# Side-chain edits in a minibinder against Arabidopsis cysteine-rich repeat secretory protein 26

The surface that the binder covers on cysteine-rich repeat secretory protein 26 of Arabidopsis thaliana has two parts: a partly hydrophobic helical face and a loop rich in basic residues. The 67-residue minibinder lays its first helix across the face and pairs its fourth strand with the backbone of the loop. All structures and effects on binding described here are computed predictions, not measurements.

Target sequence: QNVTNDYLNHQCNNTQGRYTHGSTFEKNLNQVLHNISNLDLRYGYAYVSNVVAYKVSKDPNIVFVLLQCRGDSFGSKCHSCLSTAVSGLRERCPGNRGATIWYDQCLLEISSVDSEGRIHYKRMFYMQNPTNVTNDPKRFEDKRRDLLHKLMLEATKDSKENGAKGLLYAVGEMRIGRNKMYAMVQCTQDLWQTGCHVCLEWITQMKYGEFFYRKPGGRVCGRSCSFRYELYPFLRR

Starting binder sequence: LSDNDVEVNIYLNGVLKVYKILKNATIESGILYFLDFLQKAKLKDGDIVTLVFIKAGKKQTFEFRYD

Modelled complex:
Amino acid sequence: QNVTNDYLNHQCNNTQGRYTHGSTFEKNLNQVLHNISNLDLRYGYAYVSNVVAYKVSKDPNIVFVLLQCRGDSFGSKCHSCLSTAVSGLRERCPGNRGATIWYDQCLLEISSVDSEGRIHYKRMFYMQNPTNVTNDPKRFEDKRRDLLHKLMLEATKDSKENGAKGLLYAVGEMRIGRNKMYAMVQCTQDLWQTGCHVCLEWITQMKYGEFFYRKPGGRVCGRSCSFRYELYPFLRR
Amino acid sequence: LSDNDVEVNIYLNGVLKVYKILKNATIESGILYFLDFLQKAKLKDGDIVTLVFIKAGKKQTFEFRYD
Repeated sequence: QNVTNDYLNHQCNNTQGRYTHGSTFEKNLNQVLHNISNLDLRYGYAYVSNVVAYKVSKDPNIVFVLLQCRGDSFGSKCHSCLSTAVSGLRERCPGNRGATIWYDQCLLEISSVDSEGRIHYKRMFYMQNPTNVTNDPKRFEDKRRDLLHKLMLEATKDSKENGAKGLLYAVGEMRIGRNKMYAMVQCTQDLWQTGCHVCLEWITQMKYGEFFYRKPGGRVCGRSCSFRYELYPFLRR
Repeated sequence: LSDNDVEVNIYLNGVLKVYKILKNATIESGILYFLDFLQKAKLKDGDIVTLVFIKAGKKQTFEFRYD
């Protein structure tokens, strides 16, 4: 019903250096953010640089910005989250040439390095429900893994139709006893289907598997991909 | 090599570390093979791992950054 842009986390990238107020980098960053704010964001995604031919540029003040809204948040909802994320990033990572900030409805990343189509392993975090499932935690874990795996395959399957929504986004649910599990998976839209598959397989089945054992809900939020599961609906209708 | 095979190349910081041909395999099998490598690798901050799949003449390249 109400859209909330709840803050989740941020990471300031100190290895890319800093910029000062009034610098060329700051002017370029502000221009890119302004350009993104003028897009219609119909697919909830933007990857923009201040340099058109950025693949071959050697501009020391080049800026890249990635915006990925959650697959159910596009258009005006994505614009709302962008506005929140820009303010949050400036507050939490002032003067950093590289930074990533996550909200419930979107992520925003600024960088001085081109990251398009690349998978970033450490730019991620997890959150979990502090409580535990008491009945048959092994069966619960198996069901969670099954649902997330199914969604990963749905999000990354090849499509012969251009413009298909949610190719790197899938949502679903599964009955578990008296409860229903709700889940989503998503990749940032700069990835191809196979790259998204690699990223989602890693976070859903490999790296974080043991951290969600017997947890009734949780999420992994990464720069490149994310998942969430809960025993209550959390997606927009 | 057969169209049914998956050729897997894994580079660490530009240096080829793994070359493997998975006979009669899918791209998913190649992905799982790569992820097993990653789980056992002792990566350092800033490491770049490049994965290259070749199947039926089609080459796919992915860059993974430990950052």

## F62V and F64V

Were the starting binder to take on F62V and F64V, the predicted result would be a large improvement in binding. Both positions lie on the fourth strand. Val62 keeps the contacts of Phe62 with target Thr194 and Gly195 and adds Val198, while Val64 stays against target Ile119 and Tyr121 but gives up Val198. Binder Leu38 loses contact with target Trp202, and binder Arg65 no longer rests against target Arg118 and His120.

Compact, strand-favoring valines may seat the strand better than bulky rings, although neither edit can be credited alone. This variant becomes the current lead.

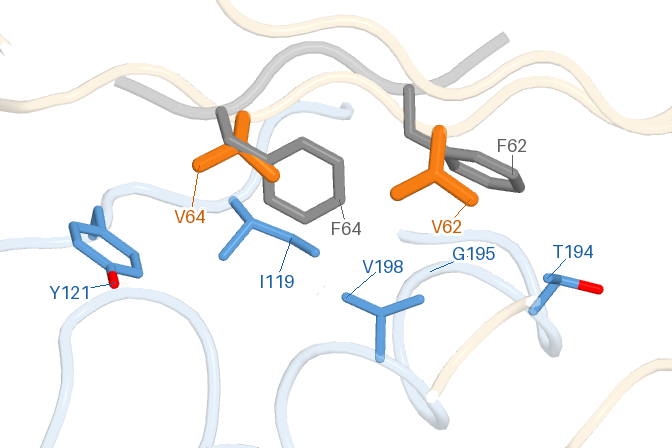
F62V and F64V near target Ile119, Tyr121, Thr194, Gly195 and Val198, with old side chains in gray, new ones in orange and target residues in blue. Dashes in these pictures mark polar contacts in a single prediction; the text follows the consensus of the predictions, so the two can differ.

## K58Y

Per the model, K58Y probably lowers affinity for the target. Neither lysine nor tyrosine at this fourth-strand position touches the target consistently, so the contacts do not explain the loss. Lys58 stays.

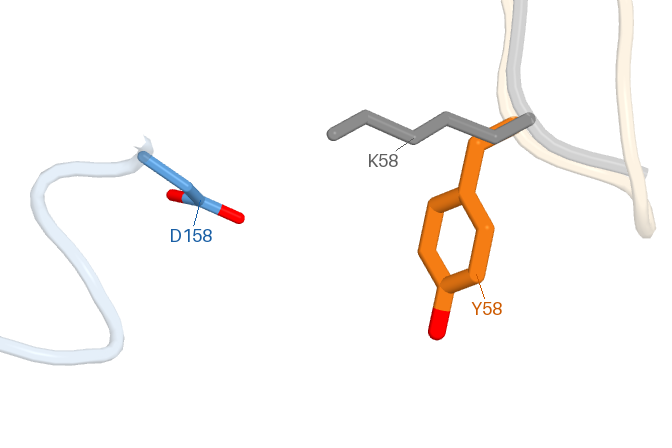
K58Y, shown with target Asp158.

## V64L

With V64L in place, the binder is predicted to bind about as before. Leucine meets target Ile119 and Tyr121 just as valine does, suggesting room for a slightly larger aliphatic group. The current lead keeps Val64.

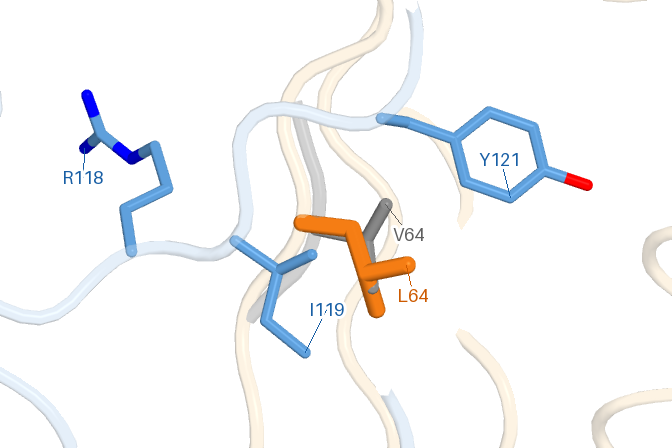
V64L beside target Arg118, Ile119 and Tyr121.

## Q39M

The modelled complex with the Q39M variant is about as tight as that with the current lead. On the binder's first helix, Gln39 only grazes target Tyr121, Trp202 and Met206, whereas methionine settles against Trp202 and Met206. The added hydrophobic contact brings no evident benefit, and the edit is left out.

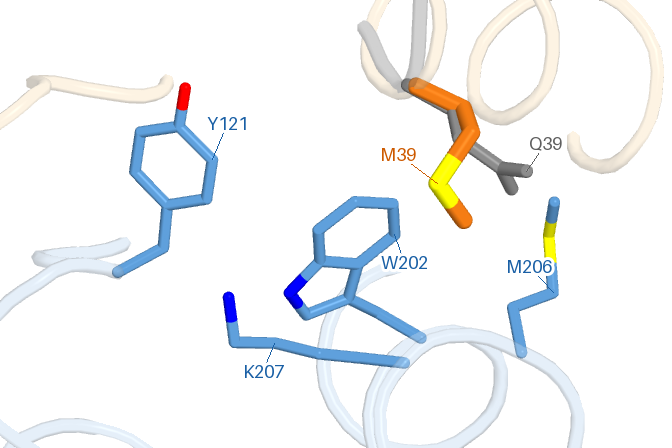
Q39M with target Tyr121, Trp202, Met206 and Lys207.

## V62K

Introducing V62K is expected to lower binding sharply. Val62 sits against target Thr194, Gly195 and Val198, but the lysine variant cannot be placed reliably on the target, so its contacts are unknown. A long, charged side chain is plausibly costly to bury in this close, largely nonpolar site. Val62 is retained.

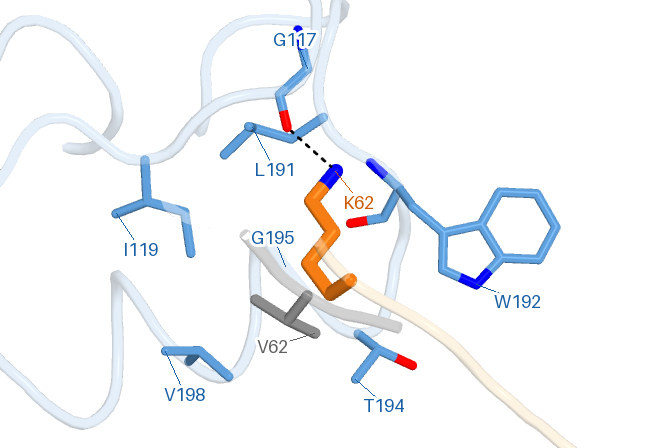
V62K amid target residues including Thr194, Gly195 and Val198.

## K58D

K58D, on the binder's fourth strand, is predicted to disfavor binding slightly. Aspartate, like lysine, has no lasting contact with the target. Binder Gln60 loses its packing against target Thr194 and binder Arg65 gains contact with target His120, but neither shift clearly accounts for the result. The edit is set aside.

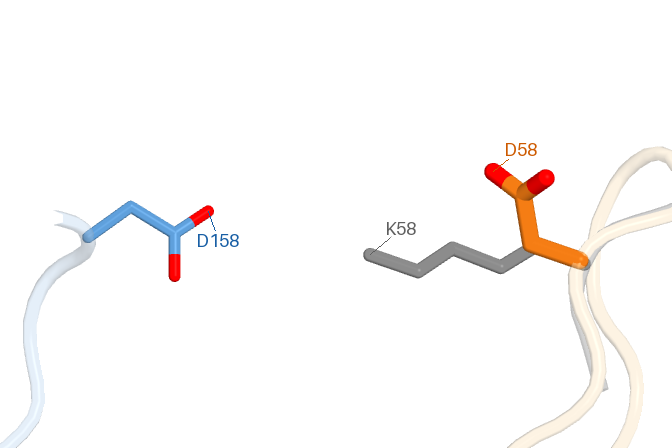
K58D, shown with target Asp158.

## L38Y and R65E

Were the binder to take on L38Y and R65E, the computed result would be essentially no change in binding. On the helix, Leu38 only brushes target Tyr121, while tyrosine lies against both Tyr121 and Trp202. On the strand, Glu65 replaces a like-charge approach to target Arg118 with a salt bridge, but loses the backbone hydrogen bond to Tyr121. Binder Tyr66 also parts from that residue. Gains and losses may cancel, and neither edit is carried forward.

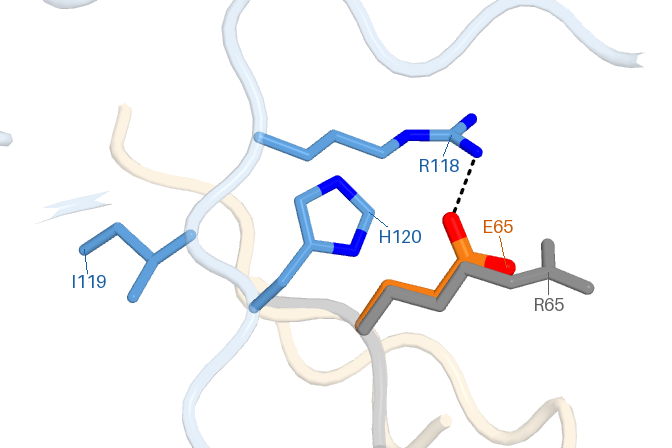
R65E beside target Arg118, Ile119 and His120.

## E63D and Y66W

Per the model, E63D and Y66W together probably lower affinity. Asp63 keeps the strand's backbone hydrogen bond to target Ile119 and still touches Arg118, but lacks the salt bridge that Glu63 makes to that arginine. Trp66 contacts target Tyr121 and Lys122, as Tyr66 does. The shorter reach of aspartate is a plausible cause, though this trial cannot separate the edits. Both are dropped.

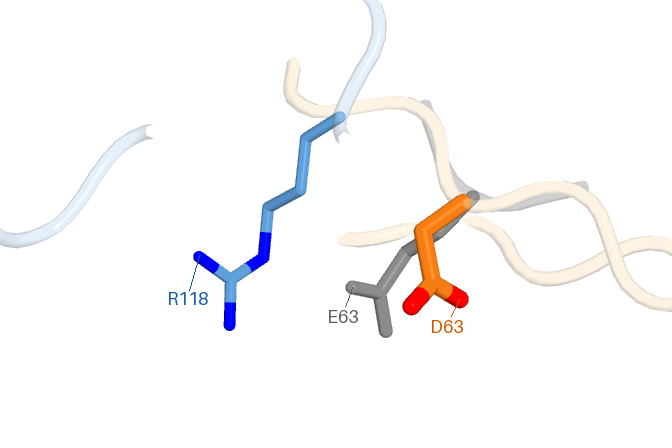
E63D beside target Arg118.

## V64I

Once V64I is introduced, the binder is expected to hold the target much as before. Isoleucine shares the β-branching of valine and meets the same target residues, Ile119 and Tyr121. Its extra carbon appears to add little, and Val64 remains.

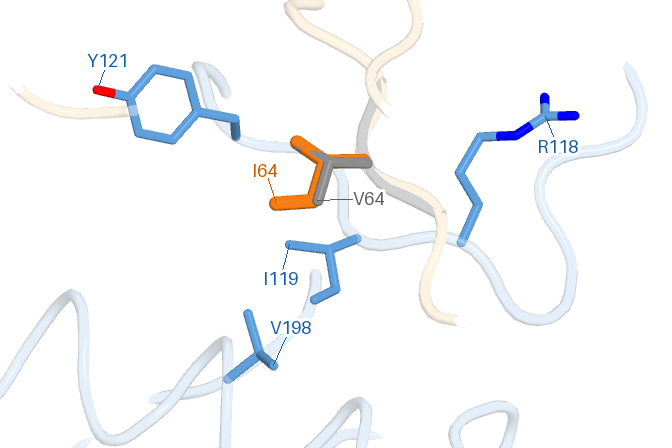
V64I with target Arg118, Ile119, Tyr121 and Val198.

## L35V and Q60E

The variant carrying L35V and Q60E forms a predicted complex about as tight as that of the current lead. On the helix, the shorter Val35 retains target Glu201 and Trp202 but no longer reaches Met206. Binder Leu38 and Gln39 gain contacts on that patch, perhaps compensating. On the strand, Glu60 preserves the hydrogen bond and packing of Gln60 with target Thr194, consistent with their similar shapes. Neither edit is kept.

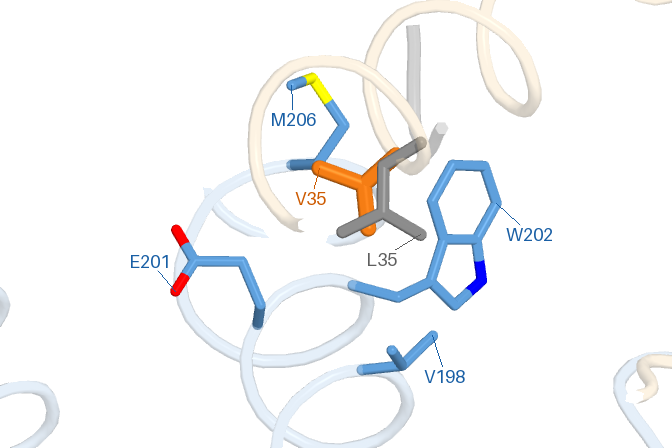
L35V with target Val198, Glu201, Trp202 and Met206.

## E28R

Introducing E28R is predicted to raise binding slightly. On the binder's helix, Glu28 hydrogen-bonds to target His149 and touches His197, but places its negative charge near Glu201. Arginine gives up the hydrogen bond, rests against both histidines and forms a salt bridge with Glu201. Turning repulsion into attraction likely explains the gain, and E28R joins the current lead.

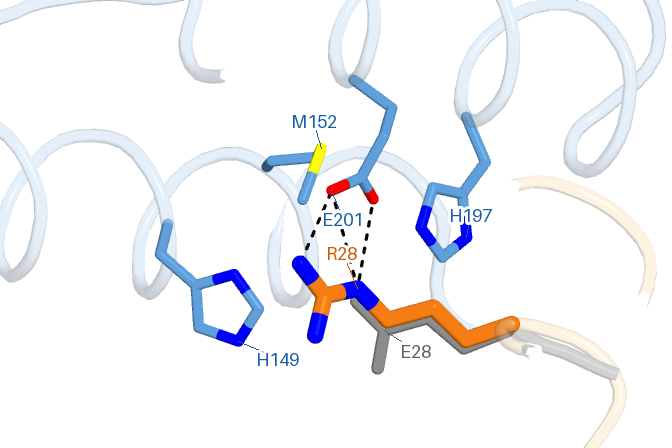
E28R among target His149, Met152, His197 and Glu201.

## Q60Y

Within the binding region, Q60Y strongly disfavors predicted binding. Gln60 lies against target Thr194 and hydrogen-bonds to it. With tyrosine, the binder docks differently, and Tyr60 instead hydrogen-bonds to target Glu116 and contacts Trp192. The rigid ring may not fit where glutamine and glutamate do. The current lead keeps Gln60.

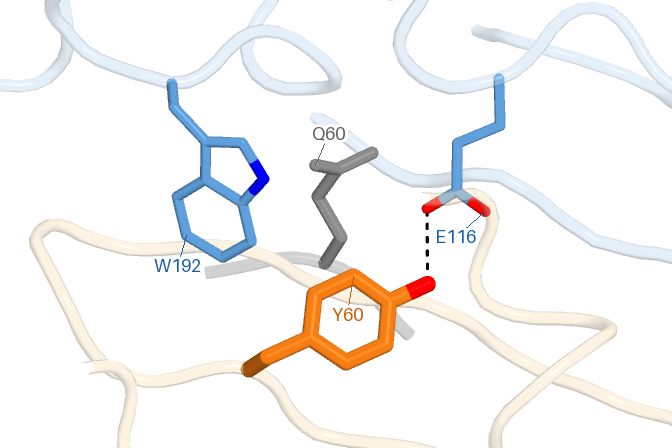
Q60Y with target Glu116 and Trp192, the old binder superimposed on the new pose.

## Y66W

Were the binder to take on Y66W alone, predicted binding would be about the same. Either ring on the strand lies against target Tyr121 and Lys122, although with tryptophan binder Arg65 loses its backbone hydrogen bond to Tyr121. This tolerance points to E63D as the likelier cause of the earlier paired loss, with the caveat that the binder now carries Arg28. Tyr66 stays.

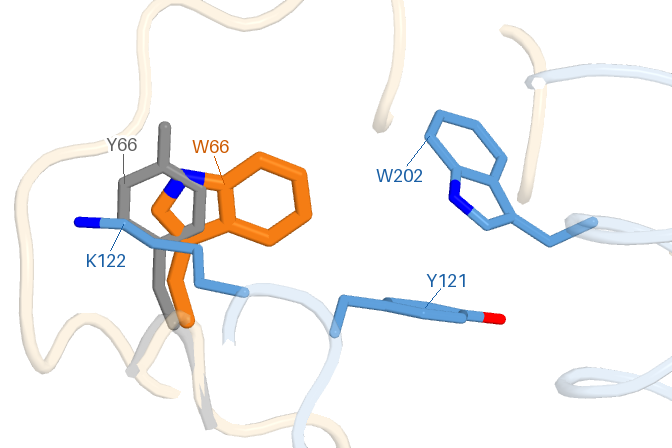
Y66W with target Tyr121, Lys122 and Trp202.

## F53M

Per the model, F53M probably boosts affinity a little. Phe53, on the binder's third strand, presses against target Thr194, whereas methionine scarcely reaches it. No new contact explains the gain, though a flexible side chain might ease crowding beside Thr194. F53M is carried into the current lead.

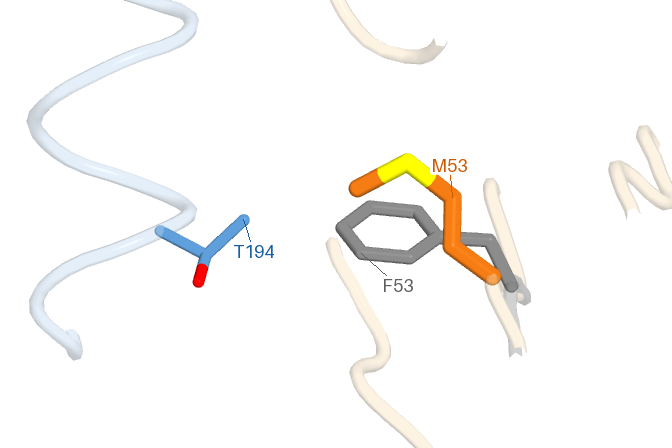
F53M beside target Thr194.

## D36E and R65I

With D36E and R65I in place, the binder is computed to bind about as before. On the helix, either acid at position 36 only skims target Met206. On the strand, Ile65 removes the positive charge near target Arg118, touches His120 and keeps the backbone hydrogen bonds to Ile119 and Tyr121. Binder Asp67, however, loses its backbone bonds to target Lys122 and Arg123, which may offset any benefit. Neither edit is adopted.

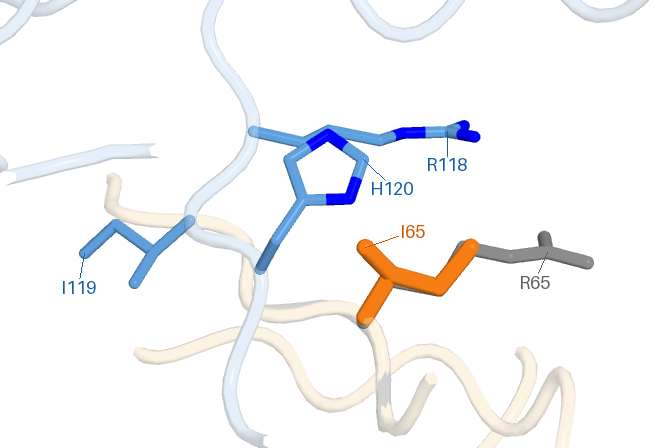
R65I beside target Arg118, Ile119 and His120.

## The design carrying E28R, F53M, F62V and F64V

The best design overall combines E28R, F53M, F62V and F64V. It is predicted to bind far better than the starting design, and its interface is modelled with confidence.

Final binder sequence: LSDNDVEVNIYLNGVLKVYKILKNATIRSGILYFLDFLQKAKLKDGDIVTLVMIKAGKKQTVEVRYD

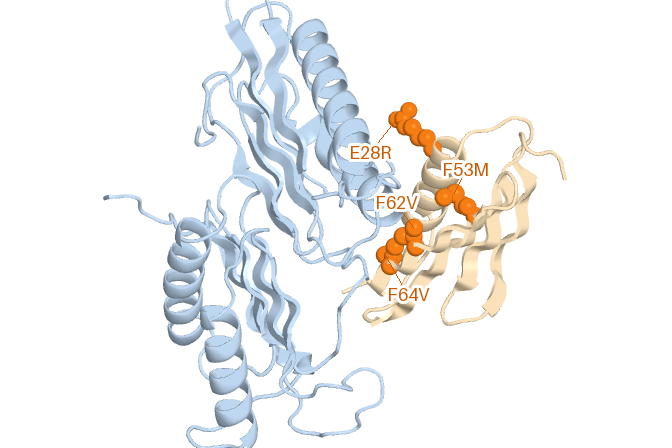
The whole final complex, with the target in pale blue, the binder in pale orange and side chains that differ from the start as orange spheres.

The predictions favor a binder whose residues 63, 65 and 67 pair with the backbone of the target loop from Ile119 to Arg123. Binder Glu63, Asp45 and Asp67 supply acidic partners for target Arg118, Lys122 and Arg123, respectively. The largest gain comes with valines replacing phenylalanines at 62 and 64 together. Position 64 also accepts leucine or isoleucine, and position 66 takes tyrosine or tryptophan. Beside target Thr194, glutamine or glutamate suits position 60, and methionine is slightly preferred to phenylalanine at 53.

On the binder's helix, Ile31, Phe34 and Leu35 cover the patch around target Val198, and the predictions modestly favor arginine at 28, opposite target Glu201. Variants with extra packing at 38 or 39, or without the positive charge at 65, show no net benefit. The predictions argue most strongly against lysine at 62 and tyrosine at 60, and less strongly against tyrosine or aspartate at 58 and, probably, shortening Glu63 to aspartate.